# A nanobody against a bacterial DUF1905 domain-containing protein

The starting design is a 118-residue nanobody that meets its target, a bacterial DUF1905 domain-containing protein, with all three CDR loops and part of its framework.

Target sequence: VLKMPQVVCSVGEIFPGMHCLWVPDETVNSFGKQKRVIATAAKLQWHCAFNKSKTHGYYIYLNKEKFKELNLKNGSKIKIDFKADTTDLQ

Starting nanobody: QVKLEESGGGLVQAGGSLRLSCAASGSISGIATMGWFRQAPGKEREFVADIAIEGDYTYYADSVKGRFTIYRDNYKNTVYLQMNSLKPEDTAVYYCNAQDPSYGIDYWGQGTQVTVSS

In silico complex, binder last:
Amino acid sequence: VLKMPQVVCSVGEIFPGMHCLWVPDETVNSFGKQKRVIATAAKLQWHCAFNKSKTHGYYIYLNKEKFKELNLKNGSKIKIDFKADTTDLQ
Amino acid sequence: QVKLEESGGGLVQAGGSLRLSCAASGSISGIATMGWFRQAPGKEREFVADIAIEGDYTYYADSVKGRFTIYRDNYKNTVYLQMNSLKPEDTAVYYCNAQDPSYGIDYWGQGTQVTVSS
């Protein structure tokens, strides 16, 4: 089986107005306890974190600016490359 | 860093009411939700309620729906939990929680004891 570098995430909302990318469980599990990641989609790259929802699986939160920049629609899919973010939080 | 200070706990008779408060301070701009969890002796910490910092969205555990109300005062960066029709089963330490999903960080208060006597 070919190992794909990109992950297909579904666009959604945790609740109305709180945009997110739903991340497959196996993707998050492959990072172990590492929650902070760098996501890459098309031309954009940003720091983010895997979060666990109360009612669904894991997600990456998107603020309104990032949601607009990625030109996303709820229910659509987007390919994301994730890598561990080992930078220190200040 | 975010600091959470809970208050409002205490001893109350079954059927009574209490209001918990949680004041947030520090670097709070990244906080997306605040809420309450509780932990009774010998049990795991369980979700009670949360509220989005922007918009009108709230969410409650089934065990408290209709009895508890969460709301906020954005001027003071404070979240409240109004607890009505209290039952002995509500006895627990109540913890304020704030979530910064951009960094995947949960912040917790030190907890406030709620004891409901029969």

Residues are numbered sequentially along each chain, not by an antibody scheme. Binder T33, A52 and Y57 gather around target F15, while binder A32 and P101 rest on target M18. Binder F47 lies against target K54, which forms a salt bridge with binder D50. CDR3 adds backbone hydrogen bonds to target N51 and K35.

All structures and outcomes here are computed predictions, not measurements. Each candidate mutates the incumbent, the best binder so far.

## 1. A to D at position 52

After A to D at position 52, the binder is predicted to hold the target far more loosely than the incumbent does. This CDR2 alanine sits against target F15, and the mutant has no reliable placement. Burying a charge beside that ring is probably costly.

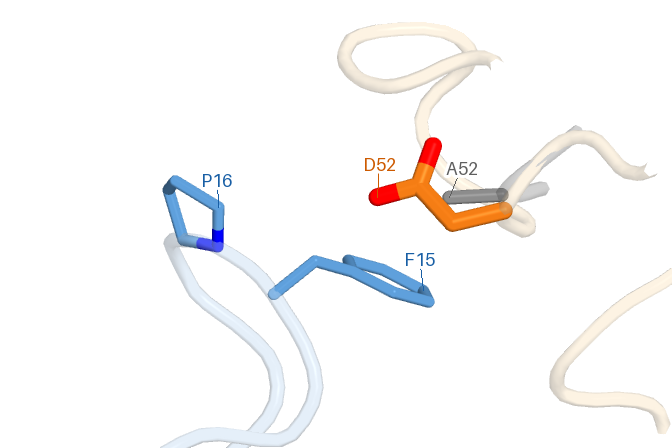
A to D at position 52, overlaid on the earlier pose, with the old side chain gray, the new one orange and target F15 and P16 blue. Each close-up shows one of several predicted models, with close polar atoms joined by dashes; the text goes by what most predictions agree on, which may be fewer bonds.

## 2. Y to H at position 57, S to V at position 102

With Y to H at position 57 and S to V at position 102, the predicted hold is essentially unchanged. In CDR2, histidine keeps the tyrosine's contacts with target F15 and P16. In CDR3, valine leans on target Y61, which serine only grazes. Neither mutation is kept.

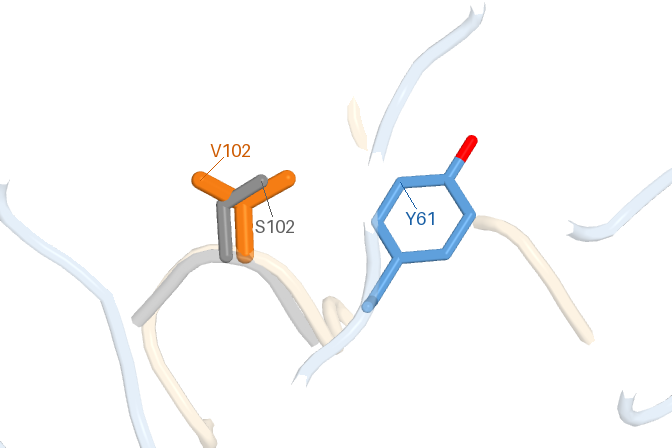
S to V at position 102, with target Y61.

## 3. T to S at position 33, P to F at position 101

As for T to S at position 33 with P to F at position 101, modelled binding is looser. CDR1's T33 normally touches target F15 and CDR3's P101 meets target M18, Y61 and N51, but this candidate cannot be placed with confidence. Either the lost methyl group or the bulky ring could be responsible.

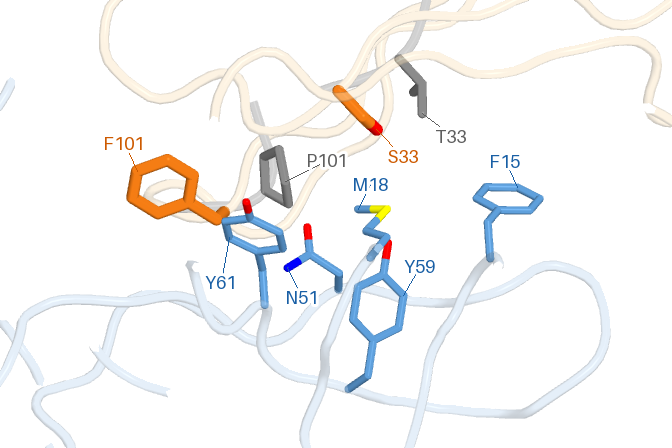
T to S at position 33 and P to F at position 101, with target F15, M18, N51, Y59 and Y61.

## 4. A to M at position 52

Versus the incumbent, A to M at position 52 is predicted to bind about equally well. Methionine keeps target F15 and reaches M18, while binder T33 gains target M18 and binder F37 gains target K54. The added contacts bring no clear benefit, so alanine stays.

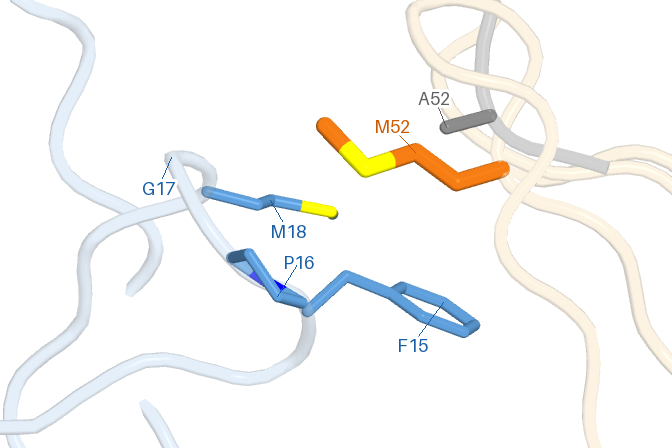
A to M at position 52, with target F15, P16, G17 and M18.

## 5. T to I at position 33

After T to I at position 33, the binder is expected to grip more tightly than the incumbent does. Threonine touches target F15, whereas isoleucine spans F15 and M18. Replacing a hydroxyl with hydrocarbon plausibly suits these nonpolar strand residues. This candidate becomes the incumbent.

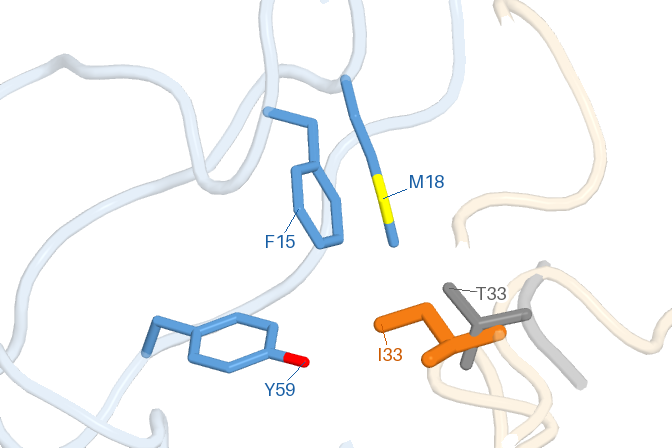
T to I at position 33, with target F15, M18 and Y59.

## 6. P to D at position 101

With P to D at position 101, the computed hold is far weaker. Proline nestles against target M18 and Y61, with a backbone hydrogen bond to N51, while aspartate yields no dependable pose. A carboxylate probably suits this greasy surface poorly.

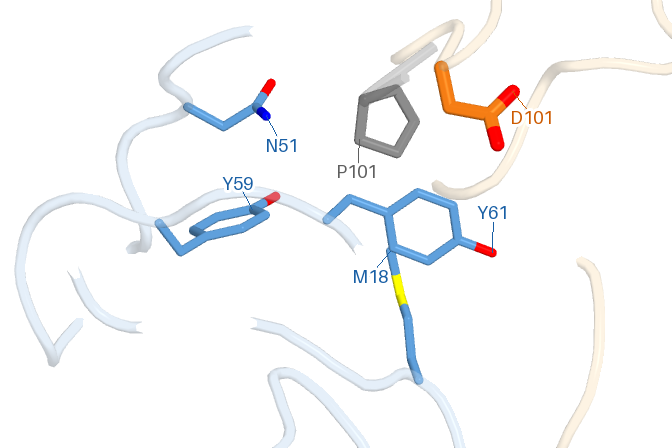
P to D at position 101, overlaid on the earlier pose, with target M18, N51, Y59 and Y61.

## 7. I to L at position 33, Y to W at position 103

For I to L at position 33 with Y to W at position 103, the prediction is looser binding. Leucine keeps target F15 but loses M18. In CDR3, tryptophan trades target L89 for contact and a backbone hydrogen bond with target R36, and binder G104 loses its bond to target K35. Either mutation could account for the drop.

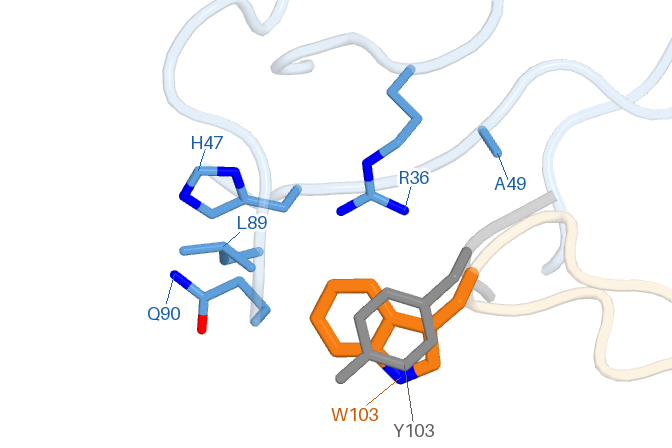
Y to W at position 103, with target R36, H47, A49, L89 and Q90.

## 8. I to P at position 105

Versus the incumbent, I to P at position 105 is predicted to bind far worse. This CDR3 isoleucine only brushes target L89, yet the mutant finds no convincing pose. Proline may distort the backbone beside binder G104.

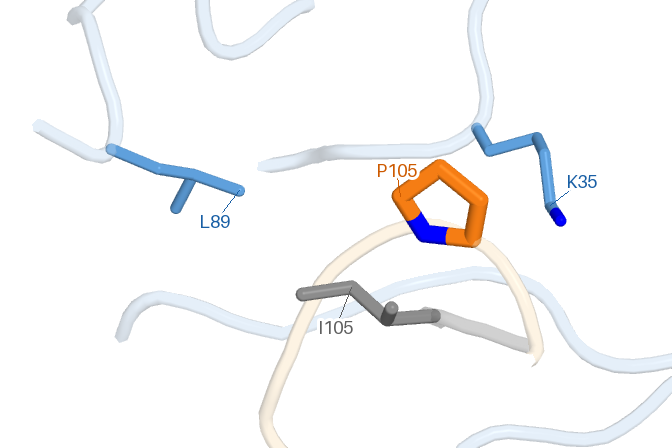
I to P at position 105, overlaid on the earlier pose, with target K35 and L89.

## 9. Y to F at position 57, Y to K at position 103

After Y to F at position 57 and Y to K at position 103, the modelled grip is far looser than the incumbent's. The tyrosines cover target F15 and P16, and target L89, respectively. Their replacements cannot be placed reliably. Lysine is the more drastic change, but its effect is not isolated.

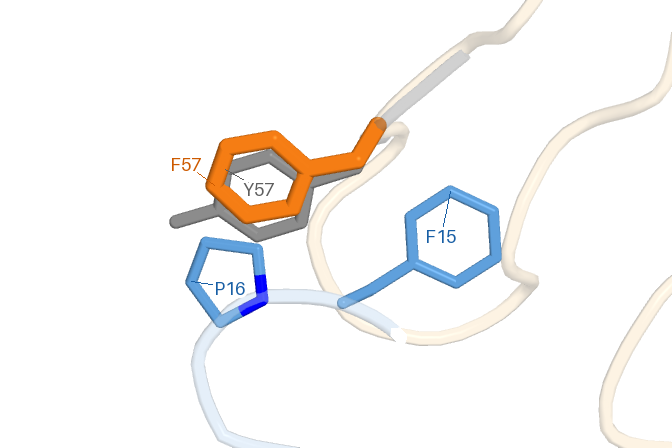
Y to F at position 57, overlaid on the earlier pose, with target F15 and P16.

## 10. S to E at position 102

With S to E at position 102, the predicted hold is stronger. Serine skims target C48, A49 and Y61, whereas the longer glutamate settles against Y61. Valine also reaches that ring in candidate 2 without a net gain, so this contact alone may not explain the result. The mutation is carried forward.

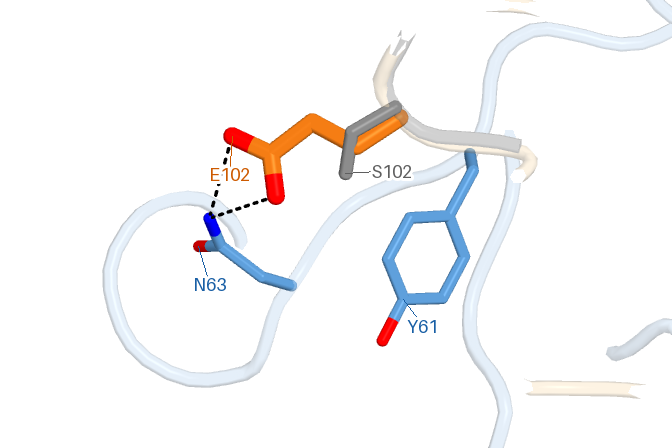
S to E at position 102, with target Y61 and N63.

## 11. A to V at position 32, G to P at position 104

As for A to V at position 32 with G to P at position 104, computed binding is far looser. In the incumbent, CDR1's A32 touches target M18 and CDR3's G104 makes a backbone hydrogen bond to target K35. The candidate has no trustworthy pose. Proline may disrupt the loop, though valine could contribute.

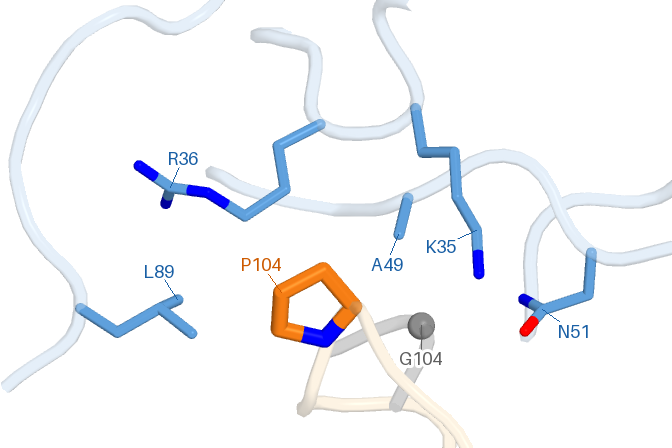
G to P at position 104, overlaid on the earlier pose, with target K35, R36, A49, N51 and L89.

## 12. A to L at position 32, D to G at position 56

Versus the incumbent, A to L at position 32 with D to G at position 56 is predicted to bind better. Leucine keeps target M18 and adds Y61, while binder E102 loses its contact with that ring. Position 56, in CDR2, has no consistent target contact before or after. Leucine's nonpolar reach is the likelier cause, but neither mutation is tested alone. Both are kept.

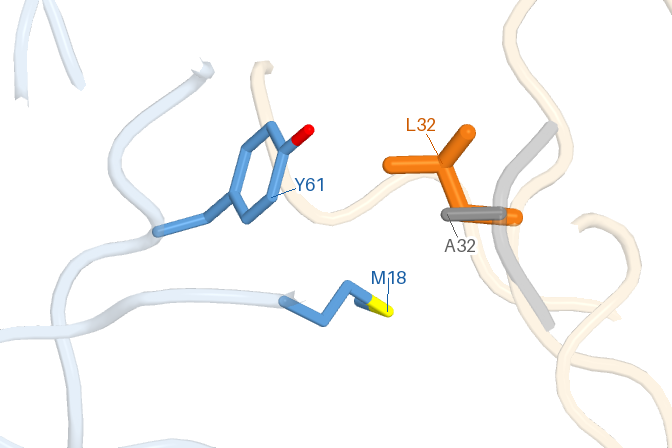
A to L at position 32, with target M18 and Y61.

## 13. G to Q at position 104

After G to Q at position 104, the binder is expected to hold far more loosely than the incumbent does. Glutamine touches target N51 and binder Y59 gains a hydrogen bond to the backbone of target I14, but the bond to target K35 disappears. Glycine probably permits a loop shape that larger residues disfavor.

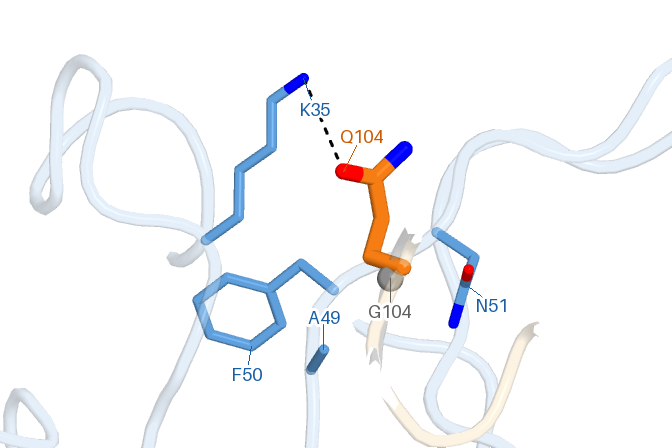
G to Q at position 104, with target K35, A49, F50 and N51.

## 14. I to F at position 33, P to K at position 101

With I to F at position 33 and P to K at position 101, the modelled hold is far weaker. Phenylalanine still covers target F15 and M18. Lysine keeps the backbone bond to target N51 and lies against it, but abandons target Y59 and Y61, where the incumbent's proline now rests. Binder D50 also stops pressing against target K54. New contacts from binder E102, Y103 and I105, to target N63, H47 and L89 respectively, apparently cannot compensate.

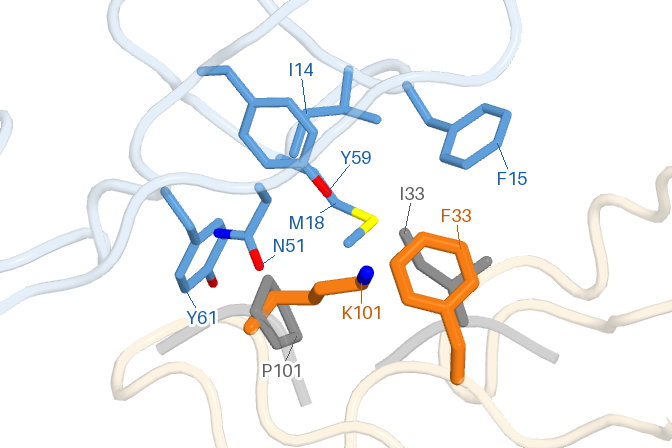
I to F at position 33 and P to K at position 101, with target F15, M18, N51, Y59 and Y61.

## 15. P to N at position 101

For P to N at position 101, the prediction is far looser binding. Asparagine retains the backbone bond to target N51 and hydrogen-bonds to target Y59, but loses proline's snug fit against target Y59 and Y61. Binder I105 gains target L89, while binder D50 loses its close packing with target K54. A polar bond seems a poor substitute for proline's rigid, nonpolar ring.

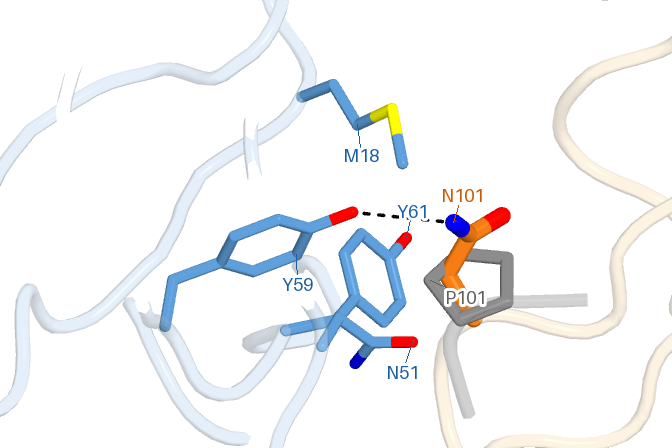
P to N at position 101, with target M18, N51, Y59 and Y61.

## 16. T to V at position 58

Versus the incumbent, T to V at position 58 is predicted to bind about equally well. Either residue at this CDR2 position only grazes target F15, so the hydroxyl probably matters little. Threonine stays.

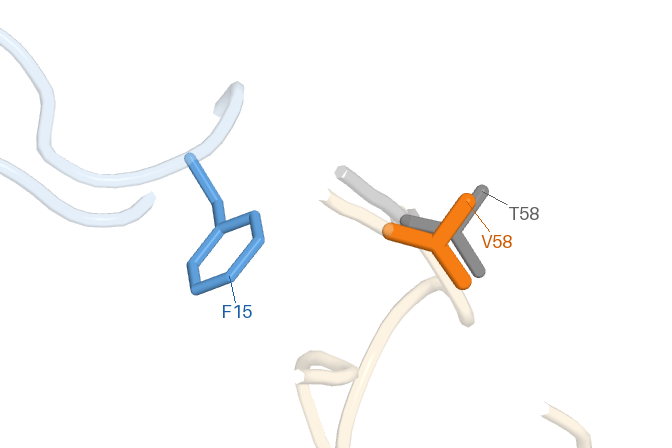
T to V at position 58, with target F15.

## 17. Y to F at position 59

After Y to F at position 59, the computed grip is about as tight as the incumbent's. This CDR2 residue keeps target K54 and exchanges target F15 for T55, apparently an even trade. Tyrosine stays.

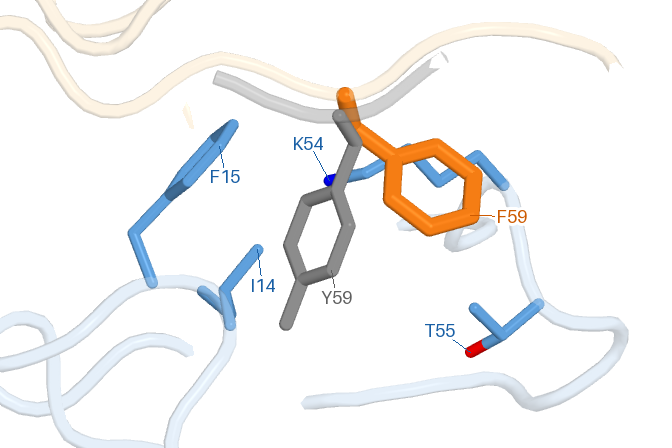
Y to F at binder position 59, with target I14, F15, K54 and T55.

## The final design

Candidate 12 is the best overall and is predicted to bind far better than the start. It carries A to L at position 32, T to I at position 33, D to G at position 56 and S to E at position 102. Its confidently modelled interface also includes a salt bridge from binder E54 to target K64.

Final sequence: QVKLEESGGGLVQAGGSLRLSCAASGSISGILIMGWFRQAPGKEREFVADIAIEGGYTYYADSVKGRFTIYRDNYKNTVYLQMNSLKPEDTAVYYCNAQDPEYGIDYWGQGTQVTVSS

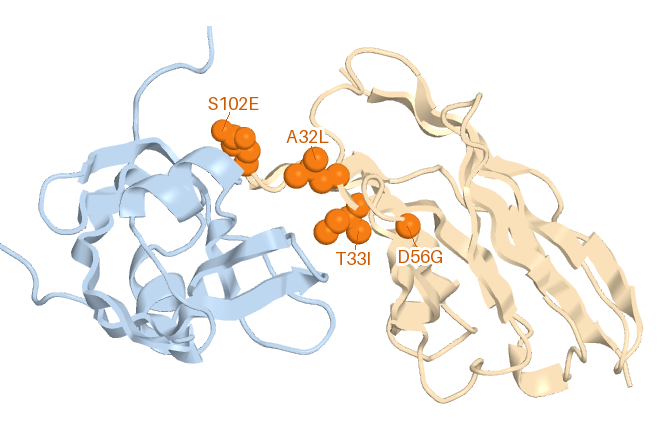
The final complex, with the target pale blue, the binder pale orange and side chains that differ from the start as orange spheres.

## What this target wants

The predictions favor nonpolar cover over target F15, M18, Y59 and Y61. On the binder, that means isoleucine at 33, proline at 101 and probably leucine at 32, supported by alanine or methionine at 52 and aromatic rings at 57 and 59. Glutamate is favored over serine at 102, for reasons the contacts leave unclear. The best design also keeps binder F47 and D50 on target K54, binder Y103 on target L89 and binder G104 bonded to target K35.

The predictions disfavor aspartate at binder position 52, polar or charged replacements for P101, a side chain at 104 and proline at 105. Replacing binder Y103 also looks risky, although it is only tried alongside other mutations.